# Mutations in a minibinder against cytochrome c oxidase subunit III

The target was subunit III of cbb3-type cytochrome c oxidase from Betaproteobacteria.

Target sequence: MFIPKYKVLLKTIRYLVIFGICSSIHLVYALDNTSIEFGMDLFLNKANCQSCHGWSGDGRKTDNQMPDGANLRESALDRDMVVTAIKCGRPGNNMPAFDRLAYSDGRCYGLLKSQMSATPMPDPPATLQNREIEAIVDFLFAKVIKQGKMNQEKCVQFWGGNPPLCGLITQ

Starting binder sequence: NDKKKVKKYIKIFKDYFKFYEDGDSKISKKMKKKLKKYKKKFKKIYKKNSGNLKKLKKKFKKLFLKFIADLQADNKKRKKKQ

Folding the sequences together gives this model.
């Protein structure tokens, strides 16, 4: 009877289980990092949130023709409030609504576009899918909201490198 | 069911007003006074209509449209001072 053969099989199964667990952990990390990186790209480019909020979300607009956005780094909003702000915008303010169906079926404050002719929502540069909005929110809570005042060290961490603009930060 | 729906609907507006109450948004001193008056009006509508979600929604919507018009006017006035 070959008992070492059975023990080798058990060890192989144990190593396969450990490999499976490690692979799952790496996949979870990859999805989290991918969501944050995807959200960062959307924030900076497709959604162009930086034009009003600044690249770091500090409320220092990057486009002089755009209105100043809120300082997101000091925001007290929870996740649900941030998601709502992106989907529905801020009626009476200059924050656009990014949900394609915002003000089409009452999902935003029970309002329809036809009821808001005196206070129209500004147009977004692009509409966003729910998964894109969730990615922006993942990025915001990972790198912007309640992350403190931007400085050189945080700039390097934010970009994952040391671009020249980080050298311009004196704090 | 109806209580849960009413609470969810009320939370949407409470969260909206919290943004201005916590000072995250710039509004004038005059608009802060109006915000307090609007909150009292929302509370009265809730007390009178908490058992009738349809009527509550209709009255809240009408009041909210007035509020966002005032907020827009306040934002325009503050921008002229820049």
């Amino acid at each position: 009877m070959f008992i070492p053969k059975y023990k080798v099989l058990l060890k192989t199964i144990r190593y396969l289980v450990i490999f499976g667990i490690c692979s799952s952990i790496h996949l979870v990390y990859a999805l989290d990092n991918t969501s944050i990186e995807f959200g960062m790209d959307l924030f900076l480019n497709k959604a162009n949130c930086q034009s009003c909020h600044g690249w770091s979300g500090d409320g220092r607009k990057t486009d002089n023709q755009m209105p100043d956005g809120a300082n997101l780094r000091e925001s007290a909003l929870d996740r649900d409030m941030v998601v709502t702000a992106i989907k529905c915008g801020r009626p009476g303010n200059n924050m656009p609504a990014f949900d394609r169906l915002a003000y089409s079926d009452g999902r935003c404050y029970g309002l329809l576009k036809s009821q808001m002719s005196a206070t129209p929502m500004p147009d977004p540069p692009a509409t966003l899918q729910n998964r894109e909005i969730e990615a922006i929110v993942d990025f915001l809570f990972a790198k912007v909201i309640k992350q403190g005042k931007m400085n050189q060290e945080k700039c390097v961490q934010f970009w994952g490198g040391n671009p020249p603009l980080c050298g311009l930060i004196t704090q | 069911n109806d209580k849960k729906k009413v609470k969810k609907y009320i939370k949407i507006f409470k969260d909206y007003f919290k943004f201005y109450e916590d000072g995250d948004s710039k509004i004038s001193k005059k608009m802060k006074k109006k915000l307090k008056k609007y909150k009292k009006k929302f509370k009265k509508i809730y007390k009178k209509n908490s058992g009738n979600l349809k009527k509550l929604k209709k009255k809240f919507k009408k009041l909210f449209l007035k509020f966002i018009a005032d907020l827009q006017a306040d934002n325009k006035k503050r921008k002229k001072k820049q």

All structures and outcomes were computed predictions, and none was tested experimentally.

## Round 1

Bearing K18S+I68Y+K79H, the binder was predicted to bind far less strongly. Binder K18 (helix 1) had rested on target M81 and I68 (helix 3) on target P91 and T119, while K79 was peripheral. No reliable pose emerged, so crowding by the larger tyrosine remained conjecture.

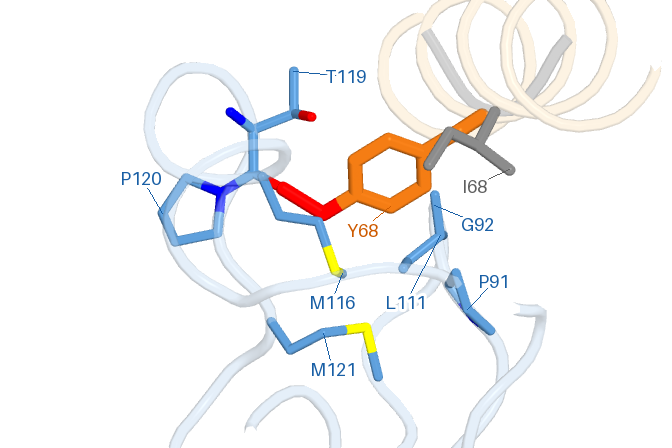
I68Y near target P91, L111 and T119, with the old side chain gray, the new one orange and target residues blue. The close-ups each come from a single predicted structure, whose polar contacts are dashed; the description keeps to bonds found in a majority of the models.

## Round 2

Under K18E+D22S+Q72L, predicted binding was worse. Binder positions 18 and 22 lost touch with the target, while L72 (helix 3) kept the glutamine's contacts with target G92 and T119. The pose shifted, taking binder Y16 off target P91 and Y109, which may have mattered.

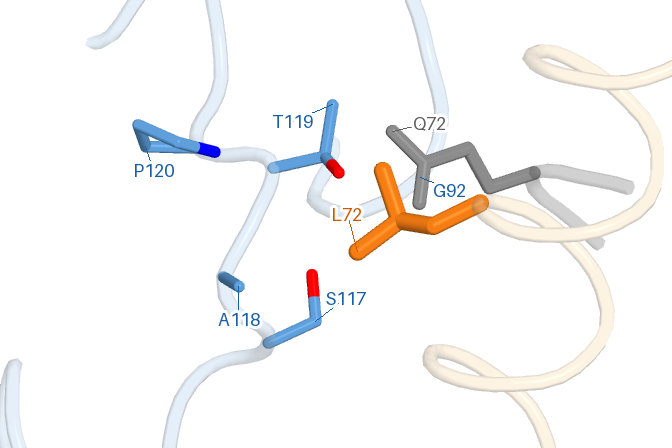
Q72L near target G92 and T119.

## Round 3

The Y16L+F19W+D22H mutant was expected to bind less avidly than the parent sequence. In helix 1, binder L16 retained target Y109 but lost the tyrosine's packing on target R90 and P91, and binder Y20 took over the backbone hydrogen bond. Binder W19 preserved its predecessor's contacts, and H22 made none.

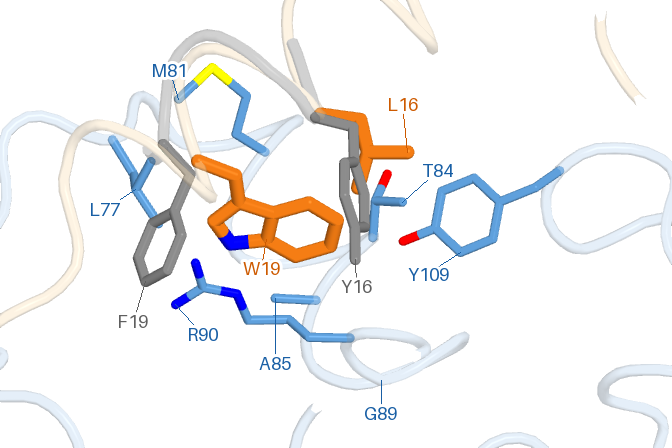
F19W and Y16L near target L77, R90 and Y109.

## Round 4

With K61E+F64Y+Q72N, predicted affinity was sharply lowered. In helix 3, binder E61 traded packing on target L111 for a hydrogen bond to target Q115, while Y64 and N72 kept their predecessors' partners. The contacts did not explain so large a decline.

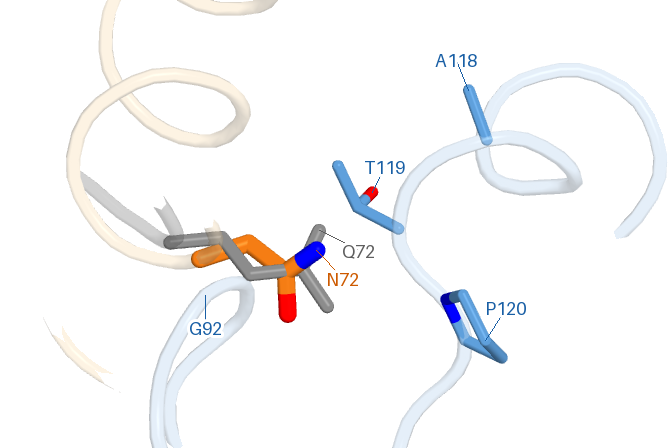
Q72N near target G92 and T119.

## Round 5

Y20F+F64T+L65M came out behind the parent sequence in the prediction. Binder F64 had lain against target Y109 and L111, whereas the small, polar threonine only grazed L111, plausibly leaving this hydrophobic patch underfilled. Binder M65 still met target L111, and position 20 remained marginal.

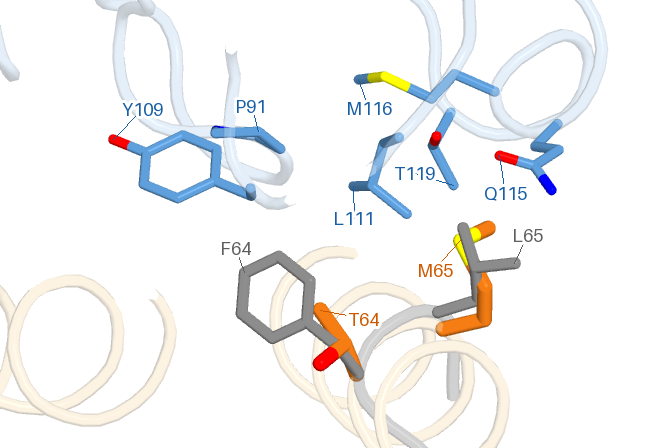
L65M and F64T near target Y109 and L111.

## Round 6

Bearing D15E+Y16P, the binder was predicted to bind with roughly unchanged strength. Binder E15 loosened from target M81, and P16, a residue that usually disrupts helices, lost all the tyrosine's contacts. New packing of binder F19 on target M81 and A85, and of binder Y20 on target R90, may have compensated.

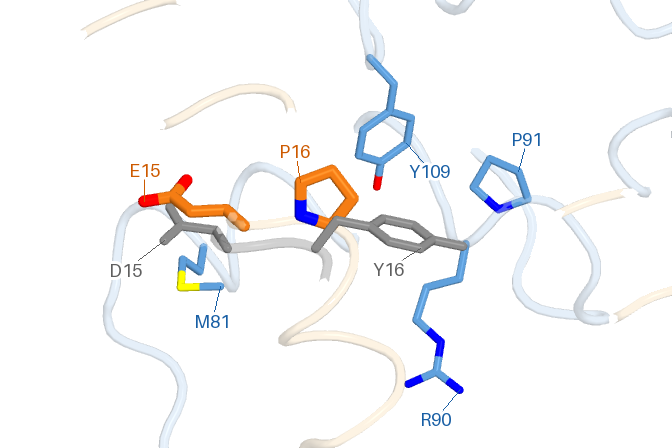
Y16P and D15E near target M81, R90 and P91.

## Round 7

Under D15Y+F19Q+L65Q, modelled binding was essentially unaffected. Binder Y15 lay on target R90 instead of M81, binder Q19 lost target L77 and R90, and binder Q65 added target Q115 to L111. The shifted pose brought binder Y9 onto target Y109, perhaps offsetting the losses.

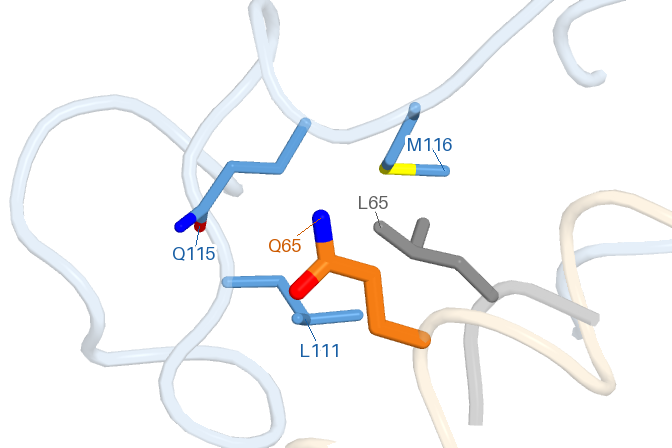
L65Q near target L111 and Q115.

## Round 8

The I12L+N75Y mutant was expected to bind more avidly than the parent sequence. Binder L12 (helix 1) kept the contact with target Y109. In helix 3, binder N75 had hydrogen-bonded to the backbone of target G92, whereas Y75 both packed against and hydrogen-bonded to target N94. A ring bearing a hydroxyl plausibly suited this polar loop, although neither mutation was tested alone. Both were carried forward.

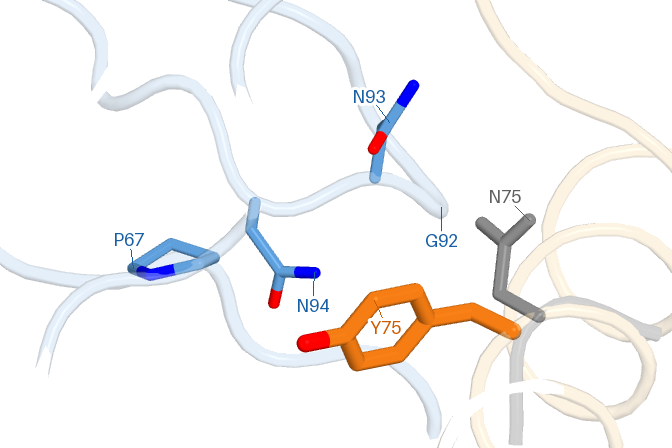
N75Y near target G92 and N94.

## Round 9

With K18N+D24Q+A69K, predicted affinity was raised. Binder N18 released target M81, and binder K69 remained marginal. In the binder's loop, D24 had engaged target S75, while the longer Q24 also reached target A76 and hydrogen-bonded to its backbone. This, or a new salt bridge from binder K11 to target D78, may have helped. The mutant became the parent sequence.

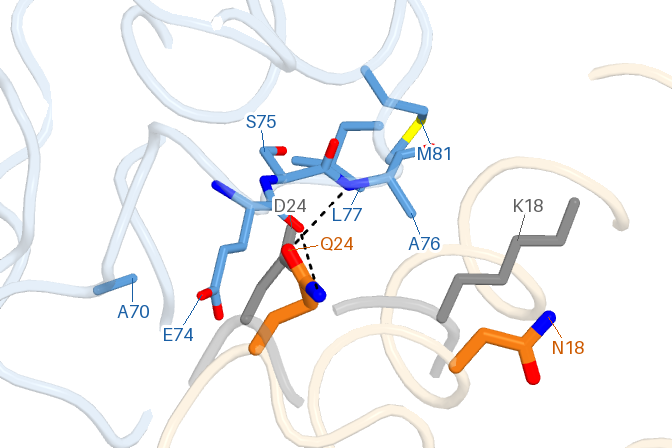
D24Q and K18N near target S75, A76 and M81.

## Round 10

K11R+I68A was predicted to fall behind the parent sequence. Binder R11 kept the salt bridge to target D78 and added packing on target M81. Binder A68 still touched target P91 and T119, but its lone methyl group probably filled that space less well than isoleucine.

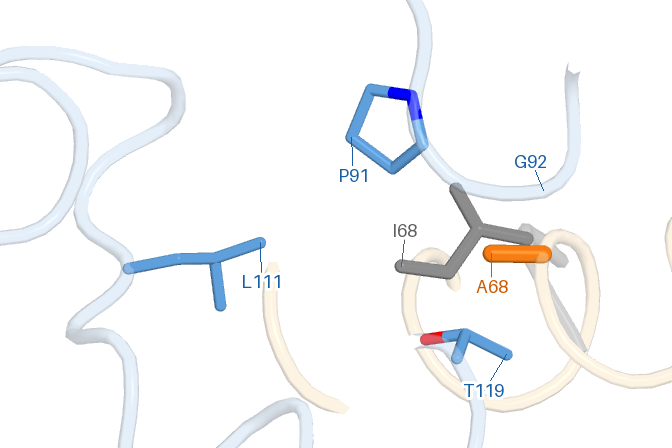
I68A near target P91 and T119.

## Round 11

Bearing Y9D+F19K+K61E, the binder was predicted to bind less strongly. It adopted a different pose, in which binder K19 met target L111, Q115 and T119, rather than the phenylalanine's partners L77 and R90. Binder D9 and E61 made no lasting contact, and the rearrangement obscured individual effects.

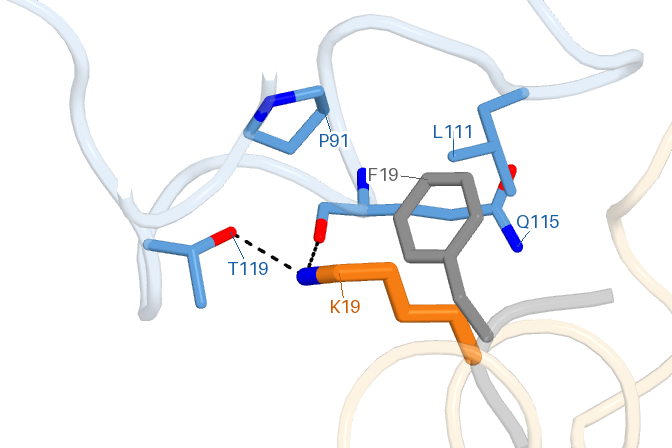
F19K near target L111, Q115 and T119, with the old binder laid onto the new pose.

## Round 12

Under K69S+Q72T, predicted binding was about the same. Binder position 69 still only brushed target T119. Binder T72 kept packing on that residue but lost the glutamine's contacts with target G92, which therefore appeared dispensable here.

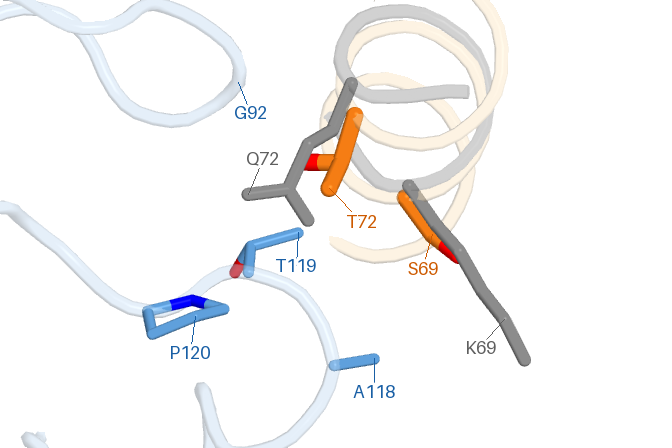
Q72T and K69S near target G92 and T119.

## Round 13

The K8M+K11R+F60L mutant was expected to bind far more avidly than the parent sequence. In helix 1, binder K8 had made no stable contact, whereas M8 packed on target Y109, whose ring suits a flexible, nonpolar partner. Binder R11 kept the bridge to target D78 and added target M81; position 60 remained outside the interface.

The pose shifted so that binder Y9 hydrogen-bonded to the backbone of target Y109, and binder D15 left the like-charged target D78 to pack on target L77. The gain may have reflected this reseating as a whole. All three mutations were retained.

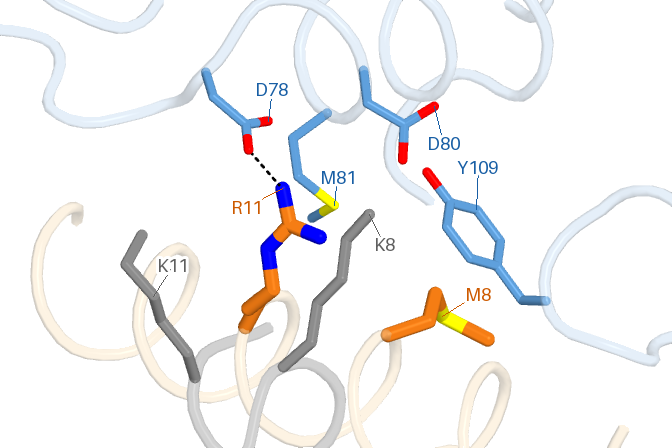
K11R and K8M near target D78, M81 and Y109, with the old binder laid onto the new pose.

## Round 14

With F64M+L65W, computed affinity was lowered. Binder F64 had spanned target P91, Y109 and L111, but methionine reached only Y109. Binder W65 spread beyond target L111 to Q115, M116 and T119, yet this wider coverage apparently did not make up for the missing phenyl ring.

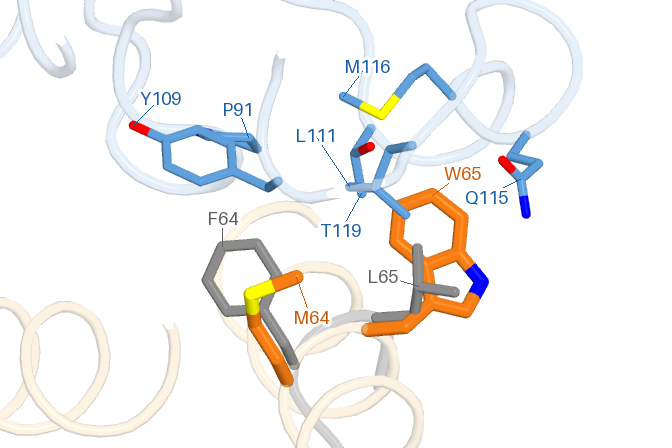
L65W and F64M near target P91, Y109, L111 and M116.

## Round 15

Y16R+Y20Q+S25A came out far behind the parent sequence in the prediction. Binder R16 kept the hydrogen bond to the backbone of target P91 but placed a positive charge beside target R90, a likely repulsion. Binder Q20 still hydrogen-bonded to target N93 without the tyrosine's packing, and binder A25 lacked the loop serine's hydrogen bond to target D68.

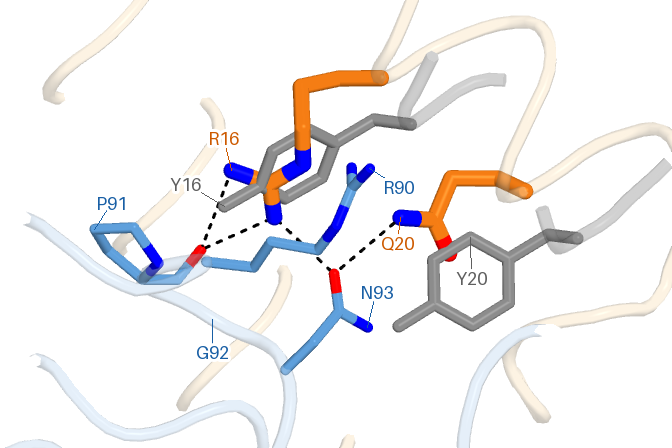
Y16R and Y20Q near target R90, P91 and N93.

## Round 16

Bearing D15Y+Y20S, the binder was predicted to bind much less strongly. Binder Y15 packed on target L77 and M81 but gave up the aspartate's salt bridge to target R90, and the short binder S20 lost target N93. D15Y had been tolerated in round 7, before that bridge was part of the parent sequence's interface, so either loss could have contributed.

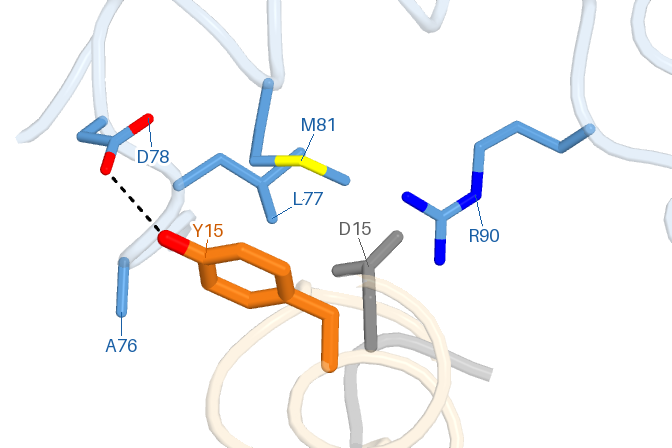
D15Y near target L77, M81 and R90.

## Round 17

Under Y16W+S25T+K26R, predicted binding was far worse. Binder W16 packed on target R90, P91 and Y109 but lost the tyrosine's hydrogen bond to the P91 backbone and its contact with target N93. Binder T25, R26 and F19 all lost touch with target D68, suggesting that this edge of the interface had loosened.

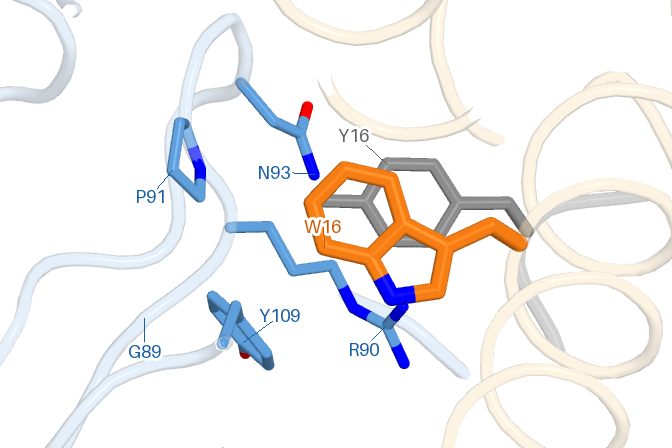
Y16W near target R90, P91, N93 and Y109.

## Round 18

The R11A+L65I mutant was expected to bind about as well as the parent sequence. Binder A11 lost the salt bridge to target D78 but still touched target M81, as binder M8 now did, and binder I65 kept target L111. The bridge thus appeared nonessential, and neither mutation was adopted.

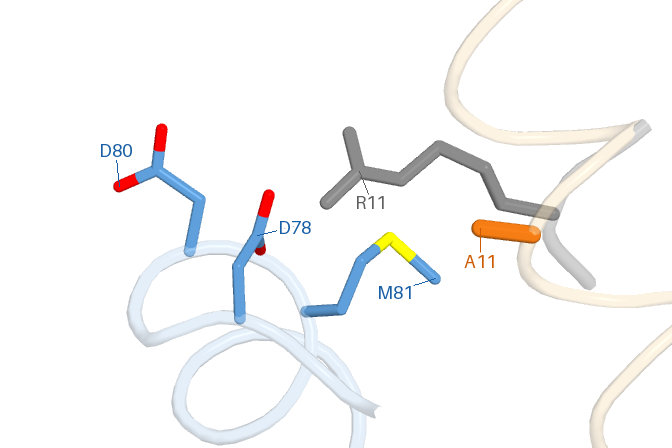
R11A near target D78 and M81.

## Final design and target preferences

The best design arose in round 13 and was predicted to bind far more strongly than the starting binder. It carried K8M+K11R+I12L+K18N+D24Q+F60L+A69K+N75Y.

Final binder sequence: NDKKKVKMYIRLFKDYFNFYEDGQSKISKKMKKKLKKYKKKFKKIYKKNSGNLKKLKKKLKKLFLKFIKDLQADYKKRKKKQ

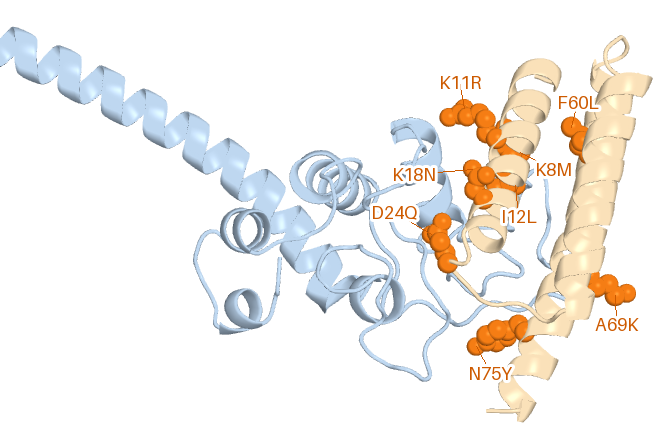
The final complex, with the target pale blue, the binder pale orange and side chains that differ from the start as orange spheres.

The predictions favored nonpolar coverage of target P91, Y109 and L111, supplied by binder M8, L12, F64, L65 and I68. Every mutant that replaced F64 or I68 fared worse, suggesting a preference for phenylalanine and a medium aliphatic side chain, respectively, although mutations were always combined. Binder positions 11, 65, 69 and 72 tolerated some substitutions.

The target's polar loops appeared to favor matched partners in the final pose: an acidic binder D15 at target R90, binder tyrosines 16, 20 and 75 along target P91 to N94, binder F19 against target D68 to A70, and a small hydroxyl side chain, binder S25, at target D68. The predictions argued against a positive charge at binder position 16, glutamate at 61, and trading these hydrogen bonds and the R90 salt bridge for bulk alone.